Scientist: The target is a DUF2442 domain-containing protein from the Terrabacteria group: MSSSIVHHPNSPPKATSARVSDEHLVVVLADGRELTVPLAWFDWLASAAPAQRVDLEIVEGGHGIWWPSLDDGLSVAGLMGVSEGD

The starting nanobody, numbered sequentially along its chain, is: QVQLVESGGGLVQAGGSLRLSCAASGFIFSDYDAAWYRQAPGKEREWVAAISSSGGSTRYADSVKGRFTISRDNAKNTVYLQMNSLKPEDTAVYYCNVYKVEGDRITSYYWGQGTQVTVSA

Backbone model:
């Protein structure tokens, strides 16, 4: 049974790491896949200095990515269009 | 002024229980998700548990599942961590943390000062 029918989503996907290039944010997920999104989707991140963009940490048990020098972050479930909630 | 104050830590024998509290002020607590982290001496800070802003969704690190329960009381601006069946490996400073998610963005991220939990054999 590789999937289930539930009223709520299964556990949100978890990130184990992330990296930033000049053009993309790449998020490595616990299931071994990578999520790649254009950096340009996030003006606050795309406009930051390169050193600030790479200064990130995985937070909330893999459910968020935080950029301390930018005082800003991203929800992993939000990047994937998946509800975490109730 | 945002403030998070943890309490309830202490010394307990293995197999015992403790309940941690984190009192929040200076922001609309019910808009924020909350989490507990811990940091043992010489180790990286690790995530322990999280709870959604409404309290409807909880998540746990594998190492604490079945032993720890996160909960919140939005009327009291407080998040709790009930820790049962404590082990020496649970010894750490425990930190509460709150964060606000708006769509795909995390817009606020605040830490408490921590409370020491020591579990003796």
């Amino acid at each position: 049974m590789s999937s289930s029918i539930v009223h709520h989503p299964n556990s949100p996907p978890k990130a184990t790491s992330a990296r930033v290039s000049d053009e993309h944010l790449v998020v490595v997920l616990a299931d071994g896949r990578e999520l790649t999104v254009p950096l340009a989707w996030f003006d606050w991140l795309a406009s930051a200095a390169p050193a600030q963009r790479v200064d990130l940490e995985i937070v909330e048990g893999g459910h968020g990515i935080w950029w301390p020098s930018l005082d800003d972050g991203l929800s992993v479930a939000g990047l994937m269009g998946v509800s975490e909630g109730d | 002024q945002v403030q998070l104050v943890e309490s309830g830590g202490g010394l307990v024998q293995a197999g015992g229980s403790l309940r941690l509290s984190c009192a929040a002020s200076g922001f609309i607590f019910s808009d924020y998700d909350a989490a507990w982290y811990r940091q043992a001496p010489g180790k990286e800070r690790e995530w322990v548990a999280a709870i959604s802003s409404s309290g409807g969704s909880t998540r746990y690190a594998d190492s604490v599942k079945g032993r720890f329960t996160i909960s919140r009381d939005n009327a009291k601006n407080t998040v709790y961590l009930q820790m049962n069946s404590l082990k020496p490996e649970d010894t750490a400073v425990y930190y509460c943390n709150v964060y606000k998610v708006e769509g795909d963005r995390i817009t606020s991220y605040y830490w408490g000062q921590g409370t020491q939990v020591t579990v003796s054999a």

Colleague: All structures and outcomes here are computed, not measured.

Scientist: In the first trial, what's the verdict on p.Ser54Leu? This binder CDR2 serine hydrogen-bonds to target Asp86.

Colleague: Favorable: stronger predicted binding, so this becomes the parent sequence. Leucine rests against Asp86 and bonds to it through the backbone, while binder Ser53 gains bonds to it too. Leucine may settle the loop around that aspartate.

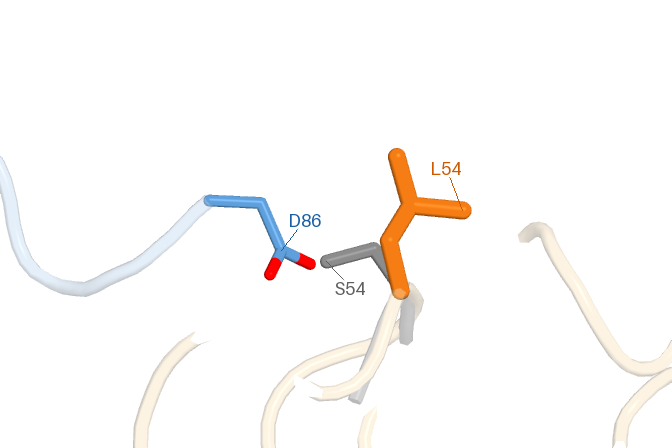
Binder p.Ser54Leu beside target Asp86, with the old side chain gray, the new one orange and the target blue. In every panel, a dashed line is a polar contact in that particular model; the text follows the consensus of the predictions, so the two can differ.

Scientist: Binder Ala50, in CDR2, has no steady target contact. How would affinity compare with p.Ala50Phe?

Colleague: It's predicted to be far lower, so alanine stays. The ring reaches target His63, but its bulk may disturb the surrounding fit.

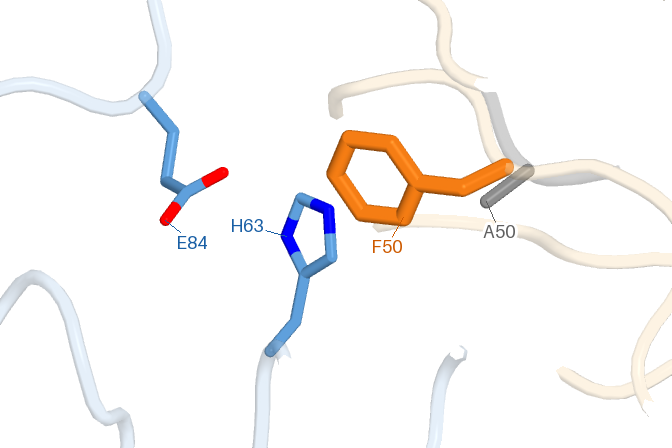
Binder p.Ala50Phe with target His63 and Glu84.

Scientist: Binder Ser53 bonds to target Asp86 through backbone and side chain. What affinity change is expected for p.Ser53His?

Colleague: None to speak of, and serine stays. Histidine keeps both bonds, and its added packing on Asp86 apparently contributes little.

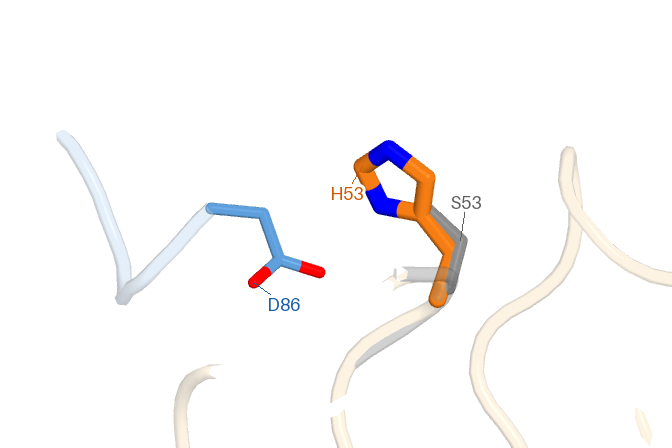
Binder p.Ser53His with target Asp86.

Scientist: Binder Arg59, in CDR2, touches and hydrogen-bonds to target His63 and forms a salt bridge with Glu84. Does p.Arg59Lys hurt?

Colleague: Yes, predicted binding weakens, so it's dropped. Lysine keeps the charge but retains only the His63 packing. Losing the hydrogen bond may be the cost.

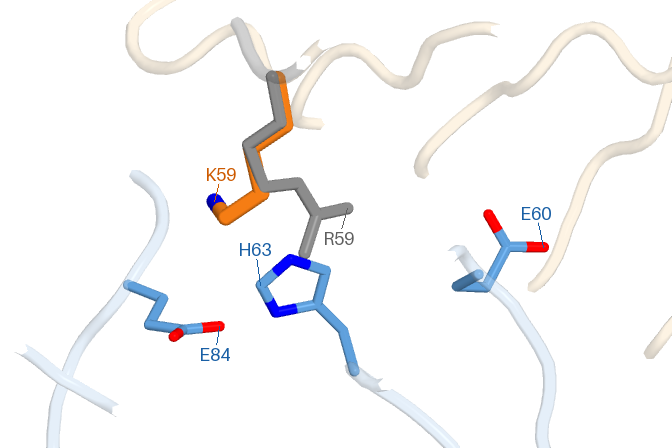
Binder p.Arg59Lys with target Glu60, His63 and Glu84.

Scientist: In CDR3, binder Arg105 lies against target Trp44 and pairs with Asp72. Would binding be better or worse after p.Arg105Tyr?

Colleague: Far worse, by prediction, so arginine stays. No reliable pose emerges to explain why, though tyrosine cannot supply a positive charge for Asp72.

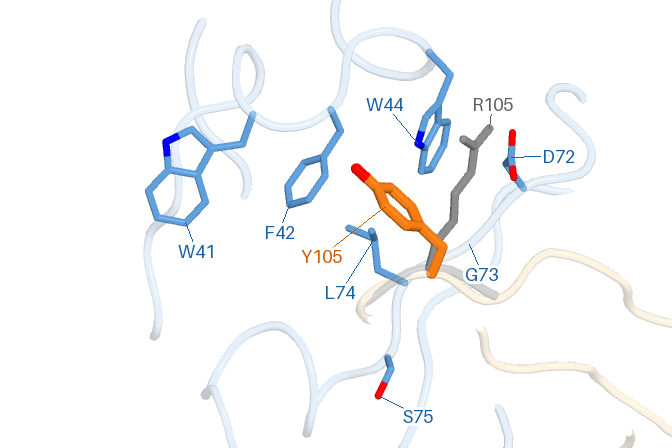
Binder p.Arg105Tyr with target residues including Trp44 and Asp72.

Scientist: Binder Tyr109, also in CDR3, contacts target Val59 and Trp66. Which way does affinity move with p.Tyr109His?

Colleague: Downward in the prediction, and the parent sequence stands. The smaller ring keeps Trp66 but loses Val59. Hydrogen bonds from binder Tyr37 to target Glu60 and binder Arg59 to target His63 also disappear, suggesting a wider loosening.

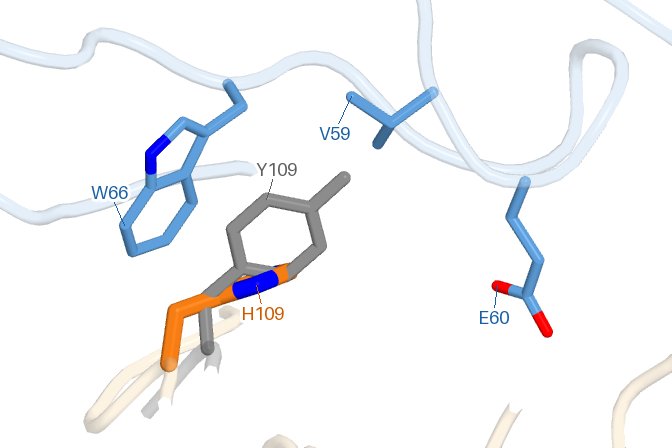
Binder p.Tyr109His with target Val59, Glu60 and Trp66.

Scientist: What's the verdict on p.Leu54Asn, where the binder's leucine has packing and a backbone bond with target Asp86?

Colleague: Unfavorable: much weaker predicted binding, so leucine stays. Asparagine makes no steady contact, and binder Ser52 and Ser53 each lose a bond to Asp86. Nonpolar packing seems to support these neighboring polar contacts.

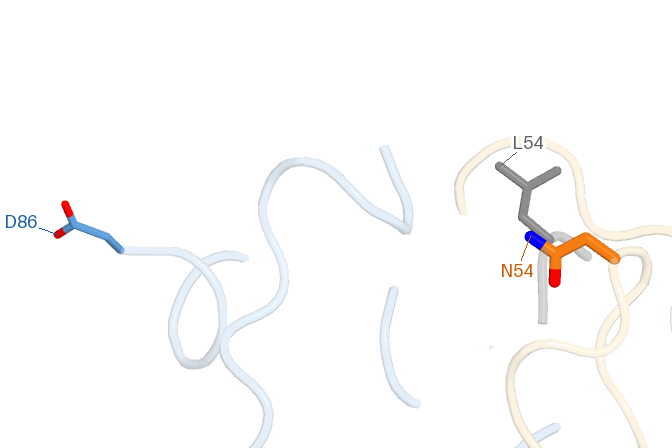
Binder p.Leu54Asn with target Asp86.

Scientist: Binder Asp104, in CDR3, bonds backbone to backbone with target Ser75 and touches helical Gly78 and Leu79. How would p.Asp104Glu compare?

Colleague: Predicted affinity is comparable, and aspartate stays. Glutamate preserves those contacts and reaches target Phe42. The backbone bond needs no particular side-chain length, which may explain the tolerance.

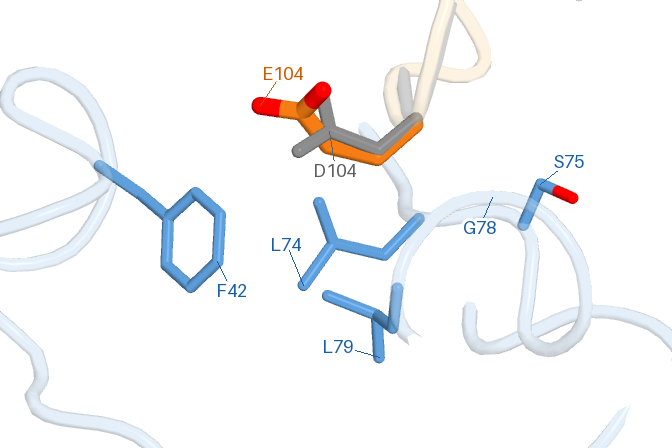
Binder p.Asp104Glu with target Phe42, Ser75, Gly78 and Leu79.

Scientist: What change is expected from p.Ser57Gly with p.Tyr109Arg? Binder Ser57, in CDR2, touches target Gly85, while Tyr109 meets target Val59 and Trp66.

Colleague: An increase in predicted affinity, and both enter the parent sequence. Arginine keeps tyrosine's packing partners and adds a salt bridge to target Glu60. Glycine only grazes the target's last three residues, and binder Arg59 loses its hydrogen bond to target His63. The new charge pair could help, but neither mutation can be credited separately.

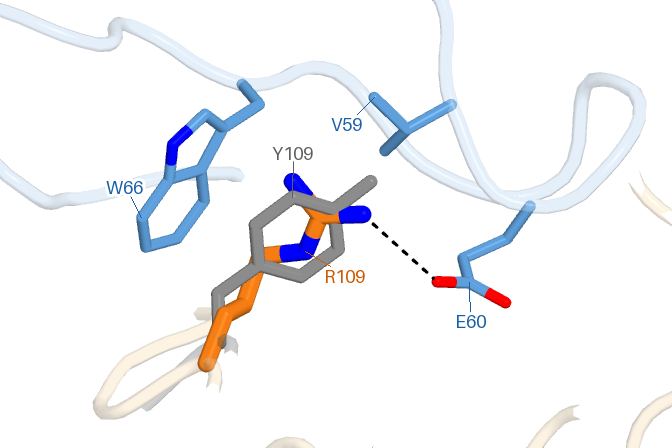
Binder p.Tyr109Arg with target Val59, Glu60 and Trp66.

Scientist: Binder Leu54 still sits against target Asp86. Does reverting it with p.Leu54Ser hurt?

Colleague: Yes, predicted binding falls sharply, so leucine remains. Serine holds no steady contact here, and binder Ser53 loses both bonds to Asp86. As with asparagine, a small polar side chain seems unable to brace the loop.

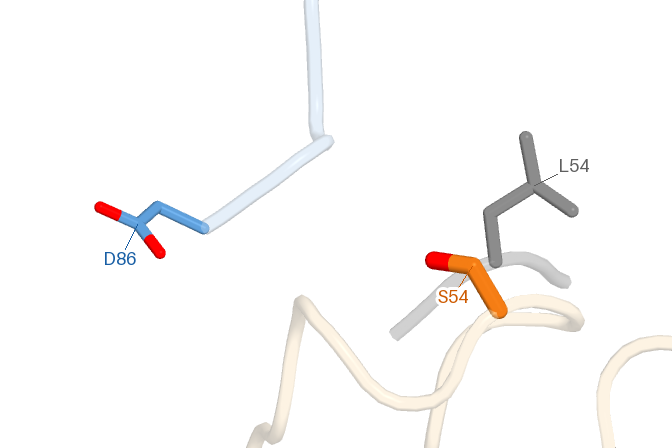
Binder p.Leu54Ser with target Asp86.

Scientist: Binder Ser53 bonds twice to target Asp86, and binder Arg59 contacts target His63 and Glu84. Is binding better or worse after p.Ser53Val with p.Arg59Phe?

Colleague: Neither, it's predicted to be similar, and the pair is dropped. Valine keeps only the backbone bond. Phenylalanine gives up the salt bridge but lies against target Pro12 and His63. Gains and losses may cancel.

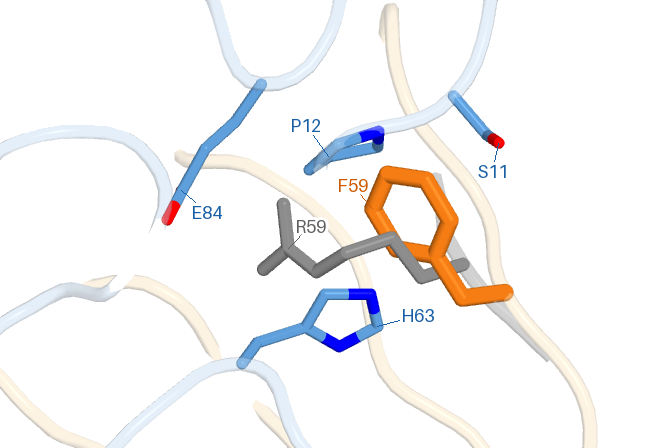
Binder p.Arg59Phe with target Ser11, Pro12, His63 and Glu84.

Scientist: Binder Thr107, in CDR3, just brushes target Trp66 and Asp72. Where does affinity move with p.Thr107Tyr?

Colleague: Nowhere, as modelled, so threonine stays. Tyrosine is equally peripheral. Binder Arg109 loses its contact with target Val59 and its bridge to Glu60, which suggests that bridge isn't essential.

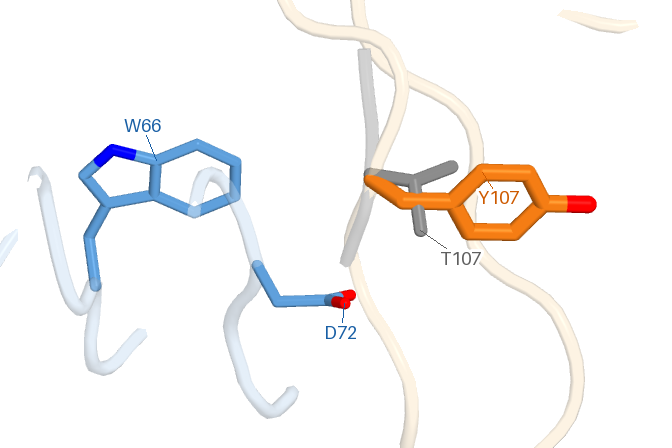
Binder p.Thr107Tyr with target Trp66 and Asp72.

Scientist: What's the verdict on p.Asp104Pro, at the binder residue meeting target Ser75, Gly78 and Leu79?

Colleague: Unfavorable: weaker predicted binding, so it isn't kept. Proline retains those contacts, including the backbone bond, and adds target Phe42. However, binder Tyr37 loses target Glu60, and binder Arg109 loses target Val59. The rigid ring may shift how the nanobody sits.

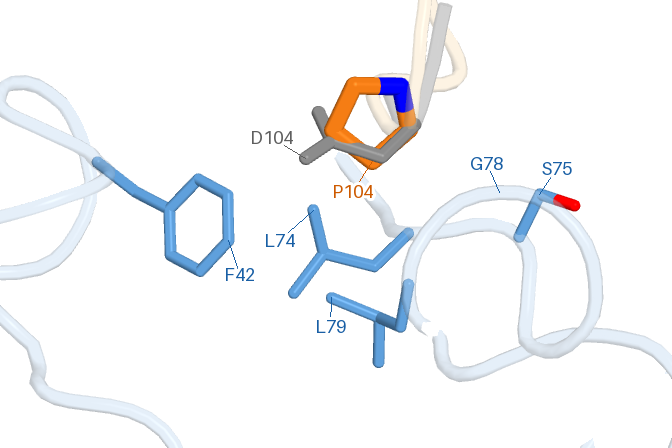
Binder p.Asp104Pro with target Phe42, Ser75, Gly78 and Leu79.

Scientist: Imagine p.Asp104Pro, at that same Ser75 contact, together with p.Asp33Ser. Binder Asp33, in CDR1, lies near the like charge of target Glu84. How would affinity compare?

Colleague: It's predicted to be lower than the parent sequence's, so neither is kept. Serine replaces the repulsion with a hydrogen bond to Glu84, but the Tyr37 and Arg109 losses recur. Proline is plausibly responsible, and serine's effect alone is unknown.

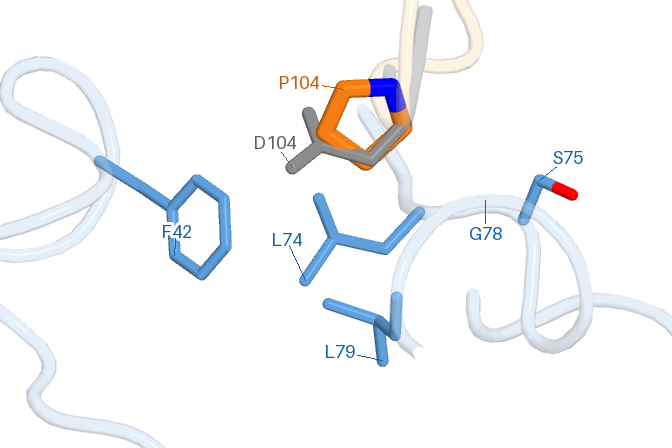
Binder p.Asp104Pro in the double mutant, with target Phe42, Ser75, Gly78 and Leu79.

Scientist: Binder Ile106, in CDR3, nestles against target strand residues Trp66, Gly73, Leu74 and Ser75, pairing backbones with Gly73. What change is expected for p.Ile106Tyr?

Colleague: A large decrease in predicted affinity, so isoleucine stays. Tyrosine keeps everything and also reaches target Val59, Glu60 and Gly64. Those contacts don't explain the drop, though the site may be too tight for the ring.

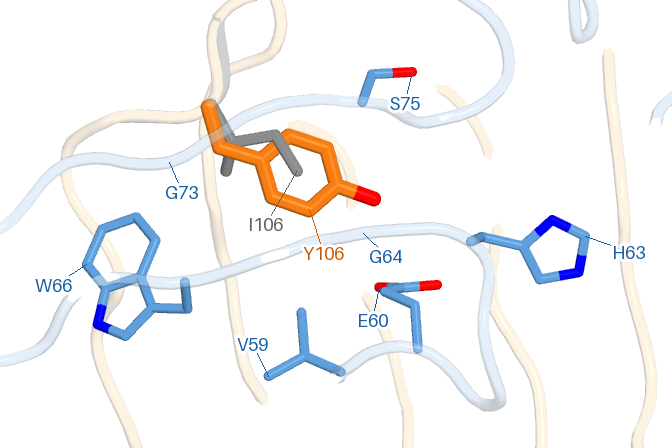
Binder p.Ile106Tyr with target residues including Val59, Glu60, Trp66 and Gly73.

Scientist: Binder Leu54 touches target Asp86, and binder Arg105 engages target Trp44 and Asp72. Does p.Leu54Phe with p.Arg105Lys hurt?

Colleague: Yes, predicted binding is far weaker, and both are discarded. The placement is too uncertain to read contacts or blame either mutation. Keeping a nonpolar residue and a positive charge apparently isn't enough.

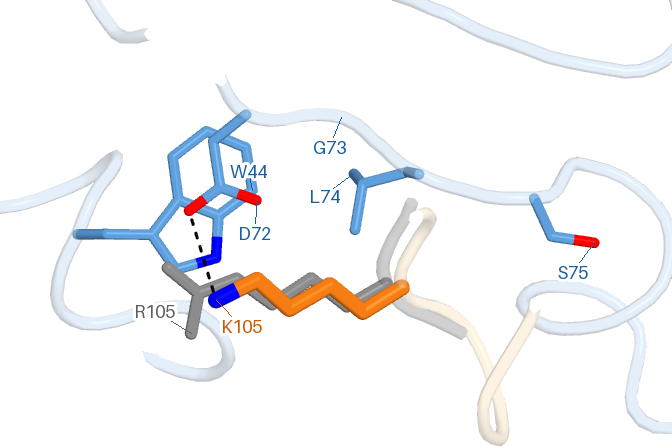
Binder p.Arg105Lys with target residues including Trp44 and Asp72.

Scientist: Binder Arg59 currently touches target His63 and bridges to Glu84. Would binding be better or worse after p.Arg59Ser?

Colleague: Better, by prediction, and it joins the parent sequence. Serine forgoes the salt bridge but both touches and hydrogen-bonds to His63. Binder Gly55 gains a backbone bond to target Asp86, and binder Val101 meets target Ser75. Neither lysine nor phenylalanine makes the His63 bond, so it may matter more than charge.

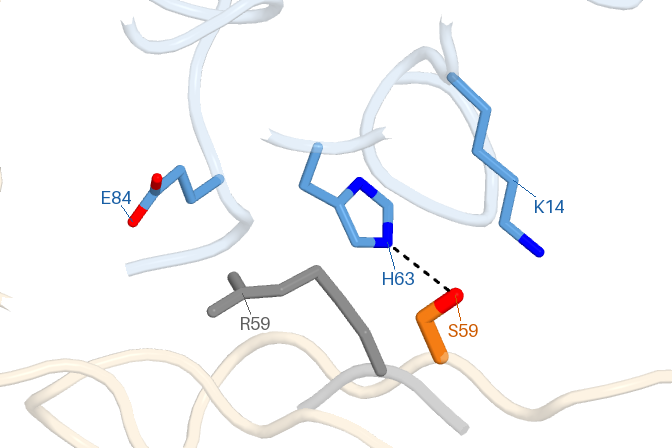
Binder p.Arg59Ser with target Lys14, His63 and Glu84.

Scientist: Which design is best overall?

Colleague: The one carrying p.Ser54Leu, p.Ser57Gly, p.Arg59Ser and p.Tyr109Arg. It has a confidently modelled interface and is predicted to bind far better than the start: QVQLVESGGGLVQAGGSLRLSCAASGFIFSDYDAAWYRQAPGKEREWVAAISSLGGGTSYADSVKGRFTISRDNAKNTVYLQMNSLKPEDTAVYYCNVYKVEGDRITSRYWGQGTQVTVSA

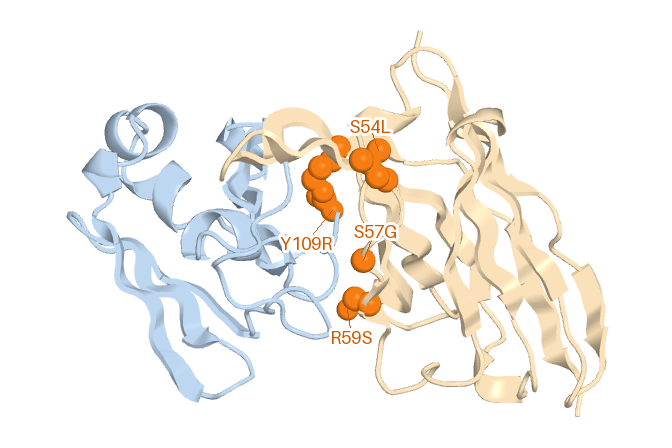
The final complex, with the target pale blue, the binder pale orange and side chains differing from the start as orange spheres.

Scientist: So what does this target want from a binder?

Colleague: The predictions favor a CDR3 whose positions 104 and 106 pair backbones with target Ser75 and Gly73. Aspartate or glutamate suits 104, and compact, nonpolar isoleucine suits 106. Binder Arg105 offers packing and charge to target Trp44 and Asp72, while binder position 109 seems to need enough reach for target Val59 and Trp66. The binder's framework residues Tyr37 and Trp47 lie against target Glu60.

In CDR2, they favor Leu54 amid hydrogen bonds to target Asp86, and a small hydrogen-bonding residue at binder position 59 facing target His63. Binder positions 53 and 107 look tolerant.

They argue against phenylalanine at binder position 50, small polar residues at 54, lysine at 59, proline at 104, tyrosine at 105 or 106, and histidine at 109. Preserving the surrounding fit appears to count for more than adding contacts.